# Fitting a helical minibinder to myosin light chain alkali

The site on myosin light chain alkali poses a problem of mixed chemistry: its helices present oily side chains close to charged ones. A binder has to cover the nonpolar surface without leaving charges stranded away from water or a partner. All structures and effects described here are predictions, and none rests on measured binding.

Target sequence: MADLSARDIERANFVFSIYDFEGNGTVDAVNLGDMLRALNLNPTLATVEKLGGTKKKNEKKLKVDEFLPIFSQVKKEKEQGTFEDFLECLKLYDKEENGKMMAAELSHTLLSLGERLSDAETEEVLKDCMDQEDDDGFIPYEPFLKKMMA

Starting binder, with 69 residues and three helices: SRKRRIIKKLKRLWRWIAENFDDEDAAELLAEVEAVPDDIEDEEEFERFMSMAFYLLMLWTVLQWRSNR

The predicted pose of the binder on its target:
Amino acid sequence: MADLSARDIERANFVFSIYDFEGNGTVDAVNLGDMLRALNLNPTLATVEKLGGTKKKNEKKLKVDEFLPIFSQVKKEKEQGTFEDFLECLKLYDKEENGKMMAAELSHTLLSLGERLSDAETEEVLKDCMDQEDDDGFIPYEPFLKKMMA
Amino acid sequence: SRKRRIIKKLKRLWRWIAENFDDEDAAELLAEVEAVPDDIEDEEEFERFMSMAFYLLMLWTVLQWRSNR
């Protein structure tokens, strides 16, 4: 829950209100999967059940403060899976198959995002997230990207 | 082919990113990505596409980094 943006919370509250058929601040847990899918997530049935979804109506009700942590958890899992899929695809193009890139190229790419990052933010990212270069000027790119997303 | 599968997977990932970050630049980049043919056979053209894919991965990680601060 603490990792949800204000927009995420607004979207989640809207979906919750649609499924609060009784207007009493609760939703039936049988609807948990559909509510998450309405928030553009794709949890498995096993994930939905693990997080409190039920198979039958009237077995469990959820309040919004119980739903928000569930949304946050599934969102984080989707983001991690999306990152892994994206990174896996790029690794297939890594002809050296060494998982490394030149630190100078990483720095240039971050600077090319200039309107998205200030100079101060760019310095902070490089300081906090970029590993020390090896003797040839290379760093592993997967650990960098994971630190960025931590 | 292998390249076709990679291109299609990256397009699905970029659609998800553009929708979930509600960012105008990401939406504009999605349009450019969608215009790329699924059947790039030329190696130089495919490498240009993969360079664009890396740029988009970096953009996504920046958006994540900023939102977590």

Each round mutates the best design so far, and only improvements are carried forward. Labels such as F86 denote target residues, while binder residues are given by position.

## The long face of helix 3 and its surroundings

Problem 1. Say what L to Y at position 57, with W to R at position 60, does to the predicted interaction.

Solution. The pair loosens it. Originally both helix 3 residues lie against F86, with the leucine also reaching L90 and the tryptophan T82 and M149. The variant cannot be placed reliably. Polar groups may suit this largely oily patch poorly, but neither mutation is tested alone.

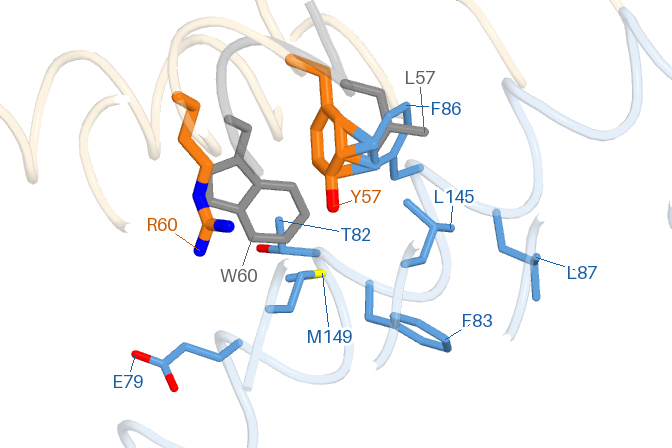
L to Y at position 57 and W to R at position 60, with old side chains gray, new ones orange and target residues, including T82, F86 and M149, blue. Here and below, any dashes link polar atoms that lie close in one sampled model; the discussion ignores those that don't recur across predictions.

Problem 2. Is L to F at position 10, with E to L at position 47, expected to enhance or reduce affinity?

Solution. It is expected to reduce it. The original leucine, in helix 1, touches C89, and the glutamate, in helix 3, forms a salt bridge with K95. No dependable binding geometry emerges afterward, so crowding and the lost charge pair are only possible causes.

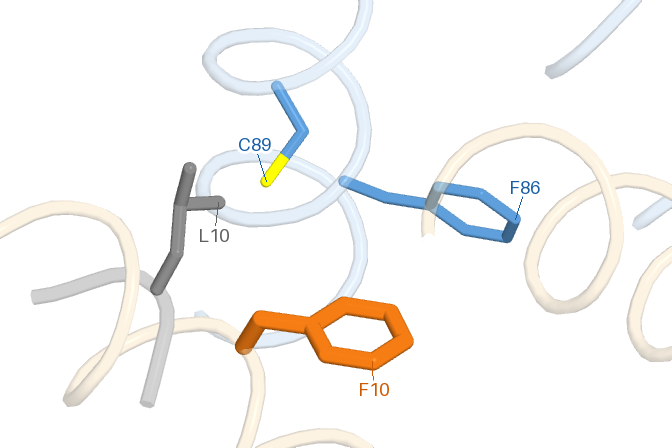
L to F at position 10, beside F86 and C89.

Problem 3. Is V to Y at position 62, with W to M at position 65, neutral for binding?

Solution. No, it is predicted to be detrimental. Valine meets L113 and L117, while tryptophan spreads over E121, E124, V125 and M148. Methionine may not replace that broad ring, or tyrosine may fit badly; the variant's placement is too uncertain to tell.

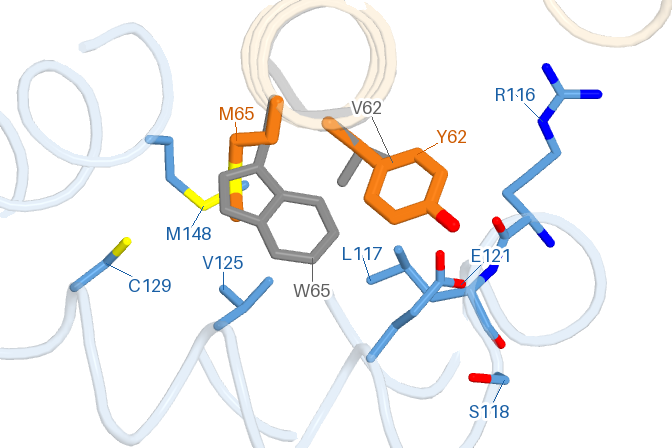
V to Y at position 62 and W to M at position 65, overlaid on the earlier pose near L117, E121, V125 and M148.

Problem 4. Say what D to Y at position 23 does to the modelled interaction.

Solution. Nothing notable; the interaction holds. This loop aspartate pairs with R116, whereas tyrosine finds no lasting partner. The salt bridge seems dispensable, perhaps because the aspartate at position 25 also engages R116.

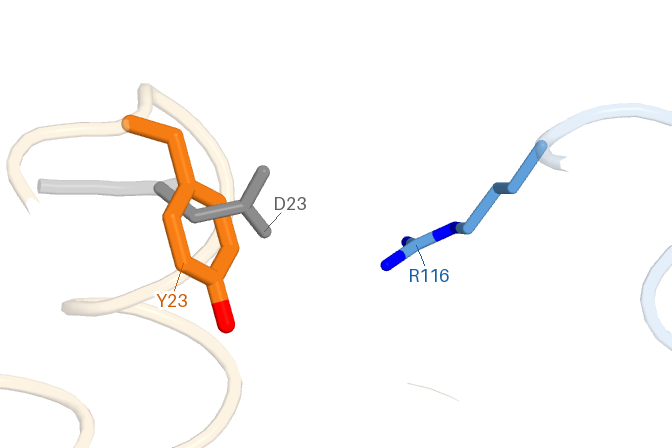
D to Y at position 23, near R116.

Problem 5. Is E to K at position 19, with V to R at position 62, expected to enhance or reduce affinity?

Solution. A reduction is expected. The helix 1 glutamate only grazes N40, while the valine rests against L113 and L117. Putting a charge beside those leucines could be costly, although the variant has no trustworthy pose and the charge reversal at position 19 may contribute.

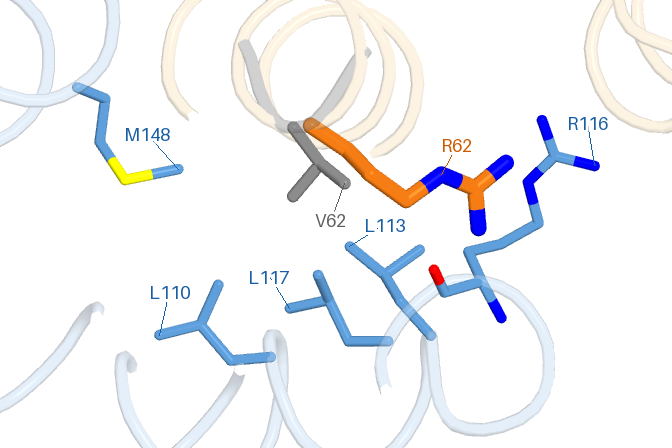
V to R at position 62, overlaid on the earlier pose near L113, R116 and L117.

Problem 6. Is K to I at position 9, with N to F at position 20, a neutral change?

Solution. No, it harms predicted binding. In helix 1, the lysine lies against C89 and the asparagine brushes N40. Both replacements are more hydrophobic, but their contacts cannot be assigned with confidence, leaving the loss unexplained.

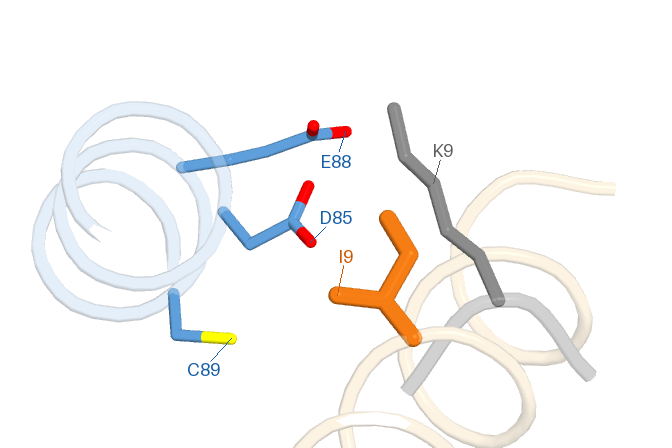
K to I at position 9, beside D85, E88 and C89.

## The middle of helix 3 and its flanks

Problem 7. Say what T to L at position 61 does to the predicted interaction.

Solution. It tightens the interaction and is carried forward. Threonine touches M148, whereas leucine reaches F86, L145 and M149. A larger side chain without a hydroxyl probably fills this nonpolar hollow better. Helix 1 also gains contacts with C89 and L92, while position 54 loses L90.

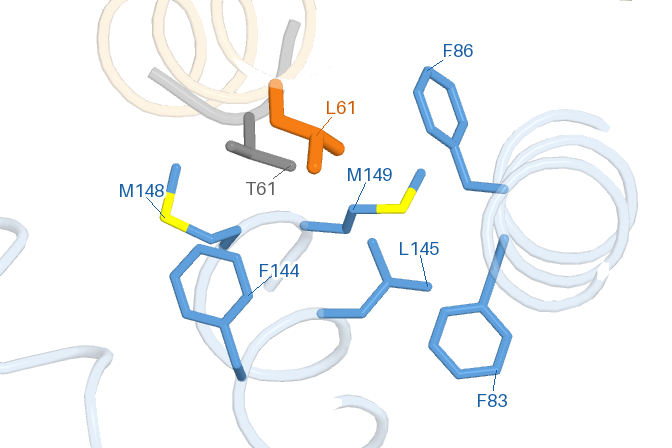
T to L at position 61, among F86, L145, M148 and M149.

Problem 8. Is V to F at position 62 expected to be affinity-enhancing or affinity-reducing?

Solution. It is expected to be neither. Phenylalanine retains L113 and L117 and trades M148 for E121 and V125. There appears to be room for a ring, but no reward for it, so valine stays.

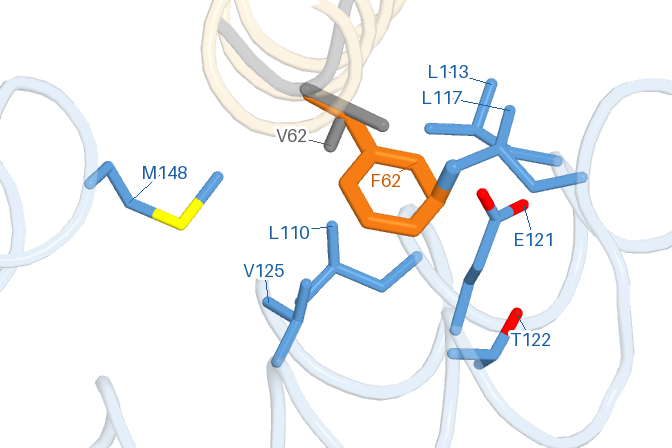
V to F at position 62, near L113, L117, E121 and V125.

Problem 9. Is M to Y at position 50, with N to V at position 68, neutral for binding?

Solution. No, it is computed to be detrimental. Tyrosine keeps methionine's contacts with Y93 and adds a hydrogen bond to the L92 backbone. Position 68 only skims the target's end, before and after. Elsewhere, position 10 loses L92 and position 62 loses M148, which may outweigh the new bond.

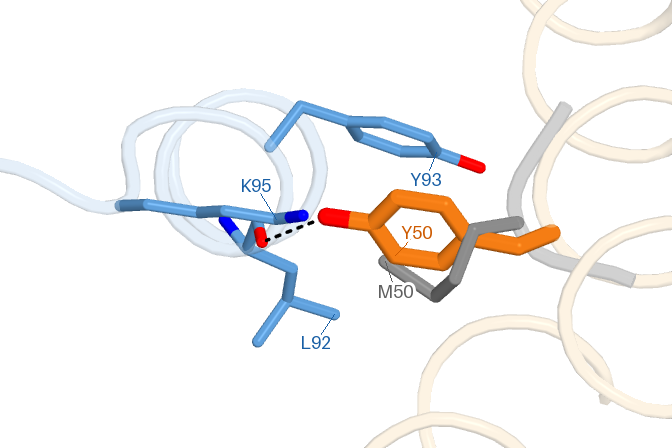
M to Y at position 50, beside L92, Y93 and K95.

Problem 10. Say what L to Y at position 59, with W to L at position 60, does to the modelled interaction.

Solution. The pair tightens it greatly, and both mutations are kept. Position 59 gives up L113 but stays against R116, and position 60 still meets F86. Helix 1 gains contacts with D85, E88 and C89, while position 16 loses T82, position 61 loses M149 and position 62 loses L113. The smaller leucine may let the helices settle differently, and tyrosine may suit arginine's flat charged group, but the credit cannot be divided.

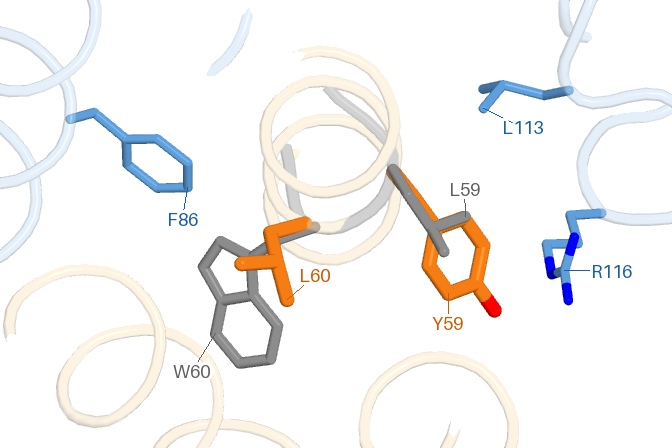
L to Y at position 59 and W to L at position 60, with F86, L113 and R116.

Problem 11. Is L to A at position 13, with M to I at position 58, expected to enhance or reduce affinity?

Solution. Neither effect is expected. Alanine gives up leucine's hold on D85 and E88 and scarcely reaches C89. Isoleucine keeps methionine's partners, L106 and T109, and adds L110. Loss and gain may cancel, or both may be small.

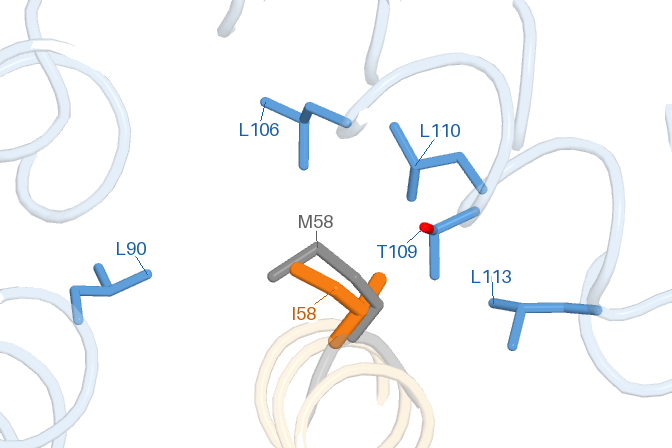
M to I at position 58, near L106, T109 and L110.

## Around R116, Y93 and F86

Problem 12. Is D to E at position 25 neutral as far as binding goes?

Solution. Yes, it is predicted to be neutral. Either acid, projecting from helix 2, lies against R116 and forms a salt bridge with it. The flexible arginine presumably accommodates the extra length.

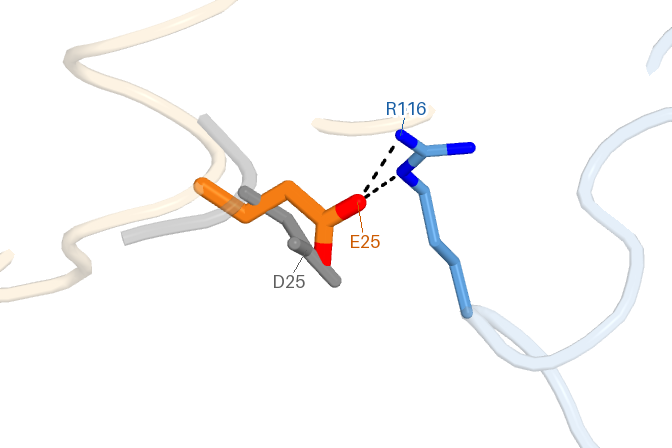
D to E at position 25, beside R116.

Problem 13. Say what D to N at position 25, with F to M at position 54, does to the predicted interaction.

Solution. Little changes. Asparagine stays against R116 without the salt bridge. Methionine retains Y93 and T109 but loses phenylalanine's contacts with M101 and L106, while position 58 picks up L110 and F144. A flexible hydrophobic residue seems an adequate substitute for the ring in this pairing.

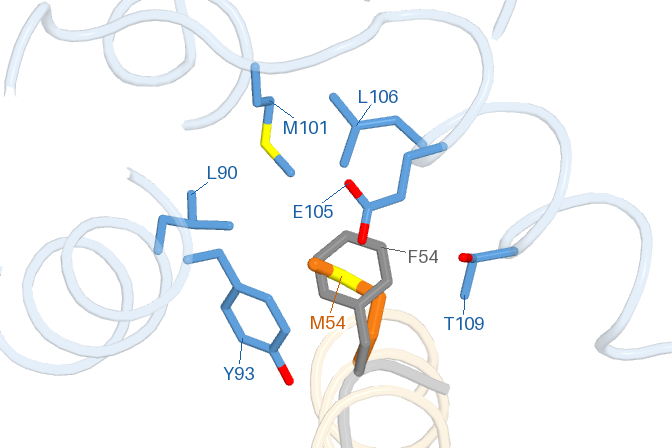
F to M at position 54, among Y93, M101, L106 and T109.

Problem 14. Is E to D at position 47, with L to R at position 60, expected to enhance or reduce affinity?

Solution. It is expected to reduce it. The shorter acid loses the salt bridge to K95, and arginine takes leucine's place against F86, bringing charge to a nonpolar surface. Either could be responsible, as rounds 1 and 2 also suggest.

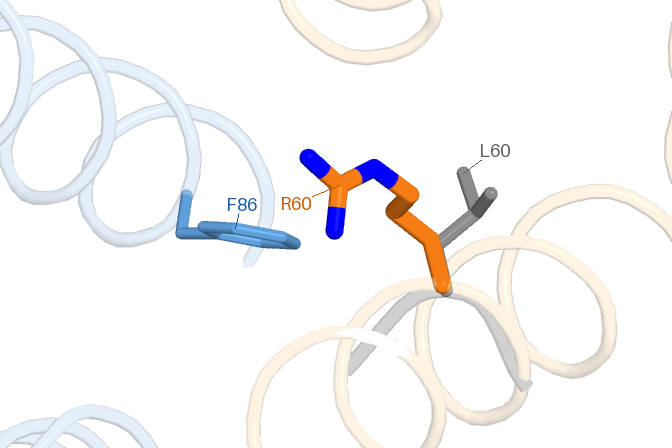
L to R at position 60, beside F86.

Problem 15. Is F to Q at position 54 a neutral change?

Solution. No, it is predicted to be severely detrimental. Glutamine touches C89, Y93 and T109 and hydrogen-bonds to Y93, but loses M101 and L106. The binder shifts, rearranging the contacts of helix 1. Methionine loses the same partners in round 13 without evident harm, so glutamine's polarity is the likelier cause.

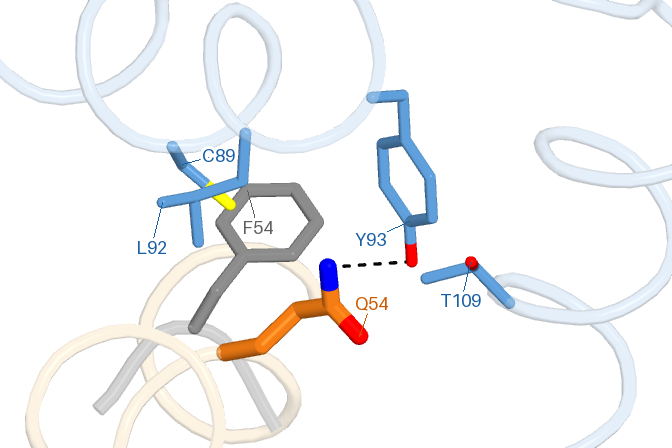
F to Q at position 54, with the old binder overlaid on the new pose near C89, L92, Y93 and T109.

## The charged borders of the site

Problem 16. Say what M to R at position 50, with V to W at position 62, does to the modelled interaction.

Solution. The pair loosens it. Arginine preserves the Y93 contacts but sits near the similarly positive K95. Tryptophan keeps L117 and adds E121, while position 59 slips off R116 and position 66 loses its hydrogen bond to that residue's backbone. Repulsion or displacement could explain this, though round 8 shows that some added bulk at position 62 is tolerated.

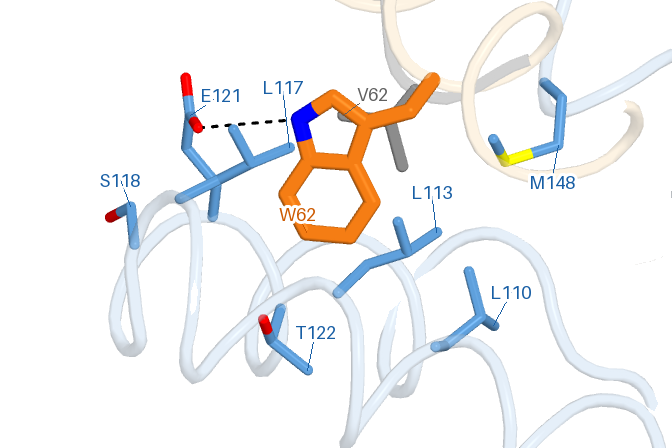
V to W at position 62, near L113, L117 and E121.

Problem 17. Is W to L at position 14, with W to R at position 16, expected to enhance or reduce affinity?

Solution. It is expected to enhance it, and both helix 1 mutations are carried forward. Leucine maintains the contact with C89. At position 16, a tryptophan that hardly reaches D85 becomes an arginine that forms a salt bridge with it. That pairing is a plausible source of the gain, although the leucine may contribute.

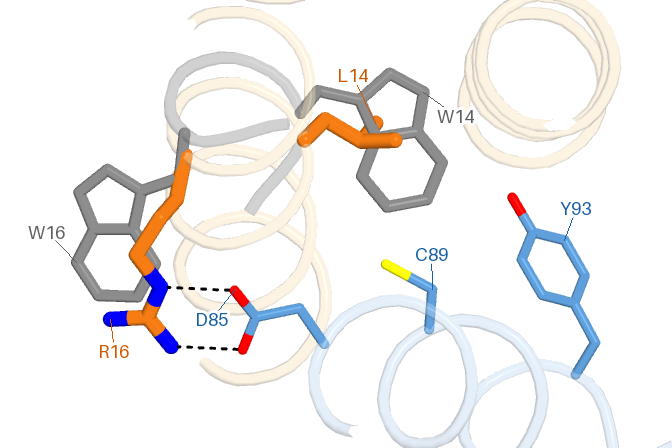
W to L at position 14 and W to R at position 16, with D85, C89 and Y93.

Problem 18. Is Y to K at position 55 neutral for binding?

Solution. Yes, computed binding is about the same. This helix 3 tyrosine covers S112 and L113 and hydrogen-bonds to R116. Lysine keeps L113 but brings positive charge near R116, which loses its salt bridge to position 25. Position 59 regains L113, yet the contacts do not fully explain the tolerance.

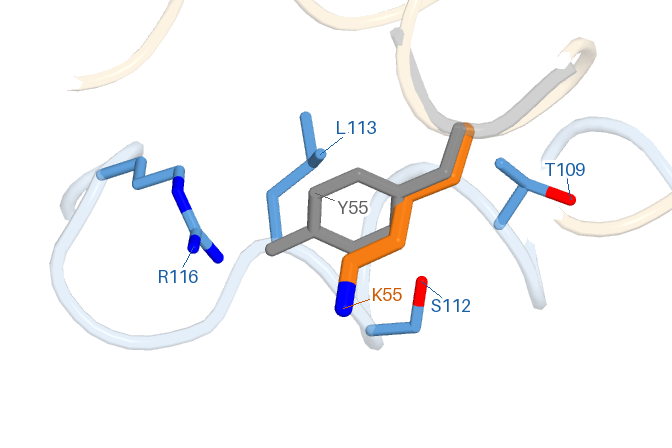
Y to K at position 55, beside S112, L113 and R116.

## The interface as a whole

The best design overall comes from round 17 and is predicted to bind far better than the start. It differs by having L at positions 14, 60 and 61, R at position 16 and Y at position 59.

Final sequence: SRKRRIIKKLKRLLRRIAENFDDEDAAELLAEVEAVPDDIEDEEEFERFMSMAFYLLMYLLVLQWRSNR

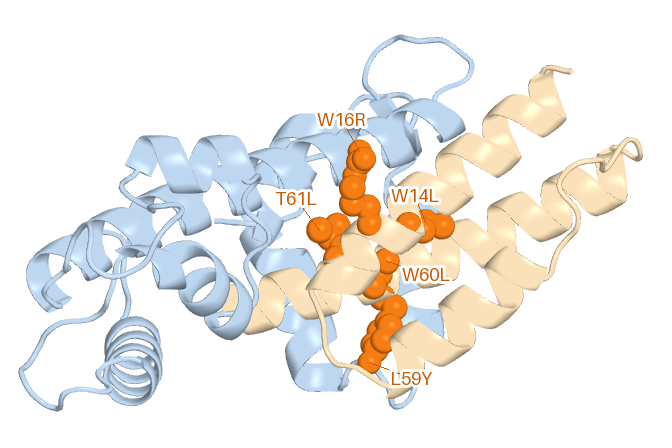
The final complex, with the target pale blue, the binder pale orange and side chains that differ from the start as orange spheres.

The predictions favor a hydrophobic face along helix 3. The clearest preferences are a large nonpolar residue at position 54, against Y93 and T109, and leucine over threonine at position 61, against F86 and L145. Nonpolar residues at positions 57, 58, 62 and 65 extend this face, and tyrosine at position 59 with leucine at position 60 is strongly favored as a pair. Helix 1 adds aliphatic side chains at positions 10, 13, 14 and 17, around F86 and C89.

At the borders, the favored design matches the target's charges: basic residues at positions 9, 16, 66 and 69 face E88, D85, E121 and E124, and acids at positions 25 and 47 face R116 and K95. Individual salt bridges to R116 appear dispensable.

The predictions argue most firmly against a polar residue such as glutamine at position 54. On the weaker evidence of paired mutations, they also discourage arginine at positions 50, 60 and 62, and giving up the glutamate that reaches K95.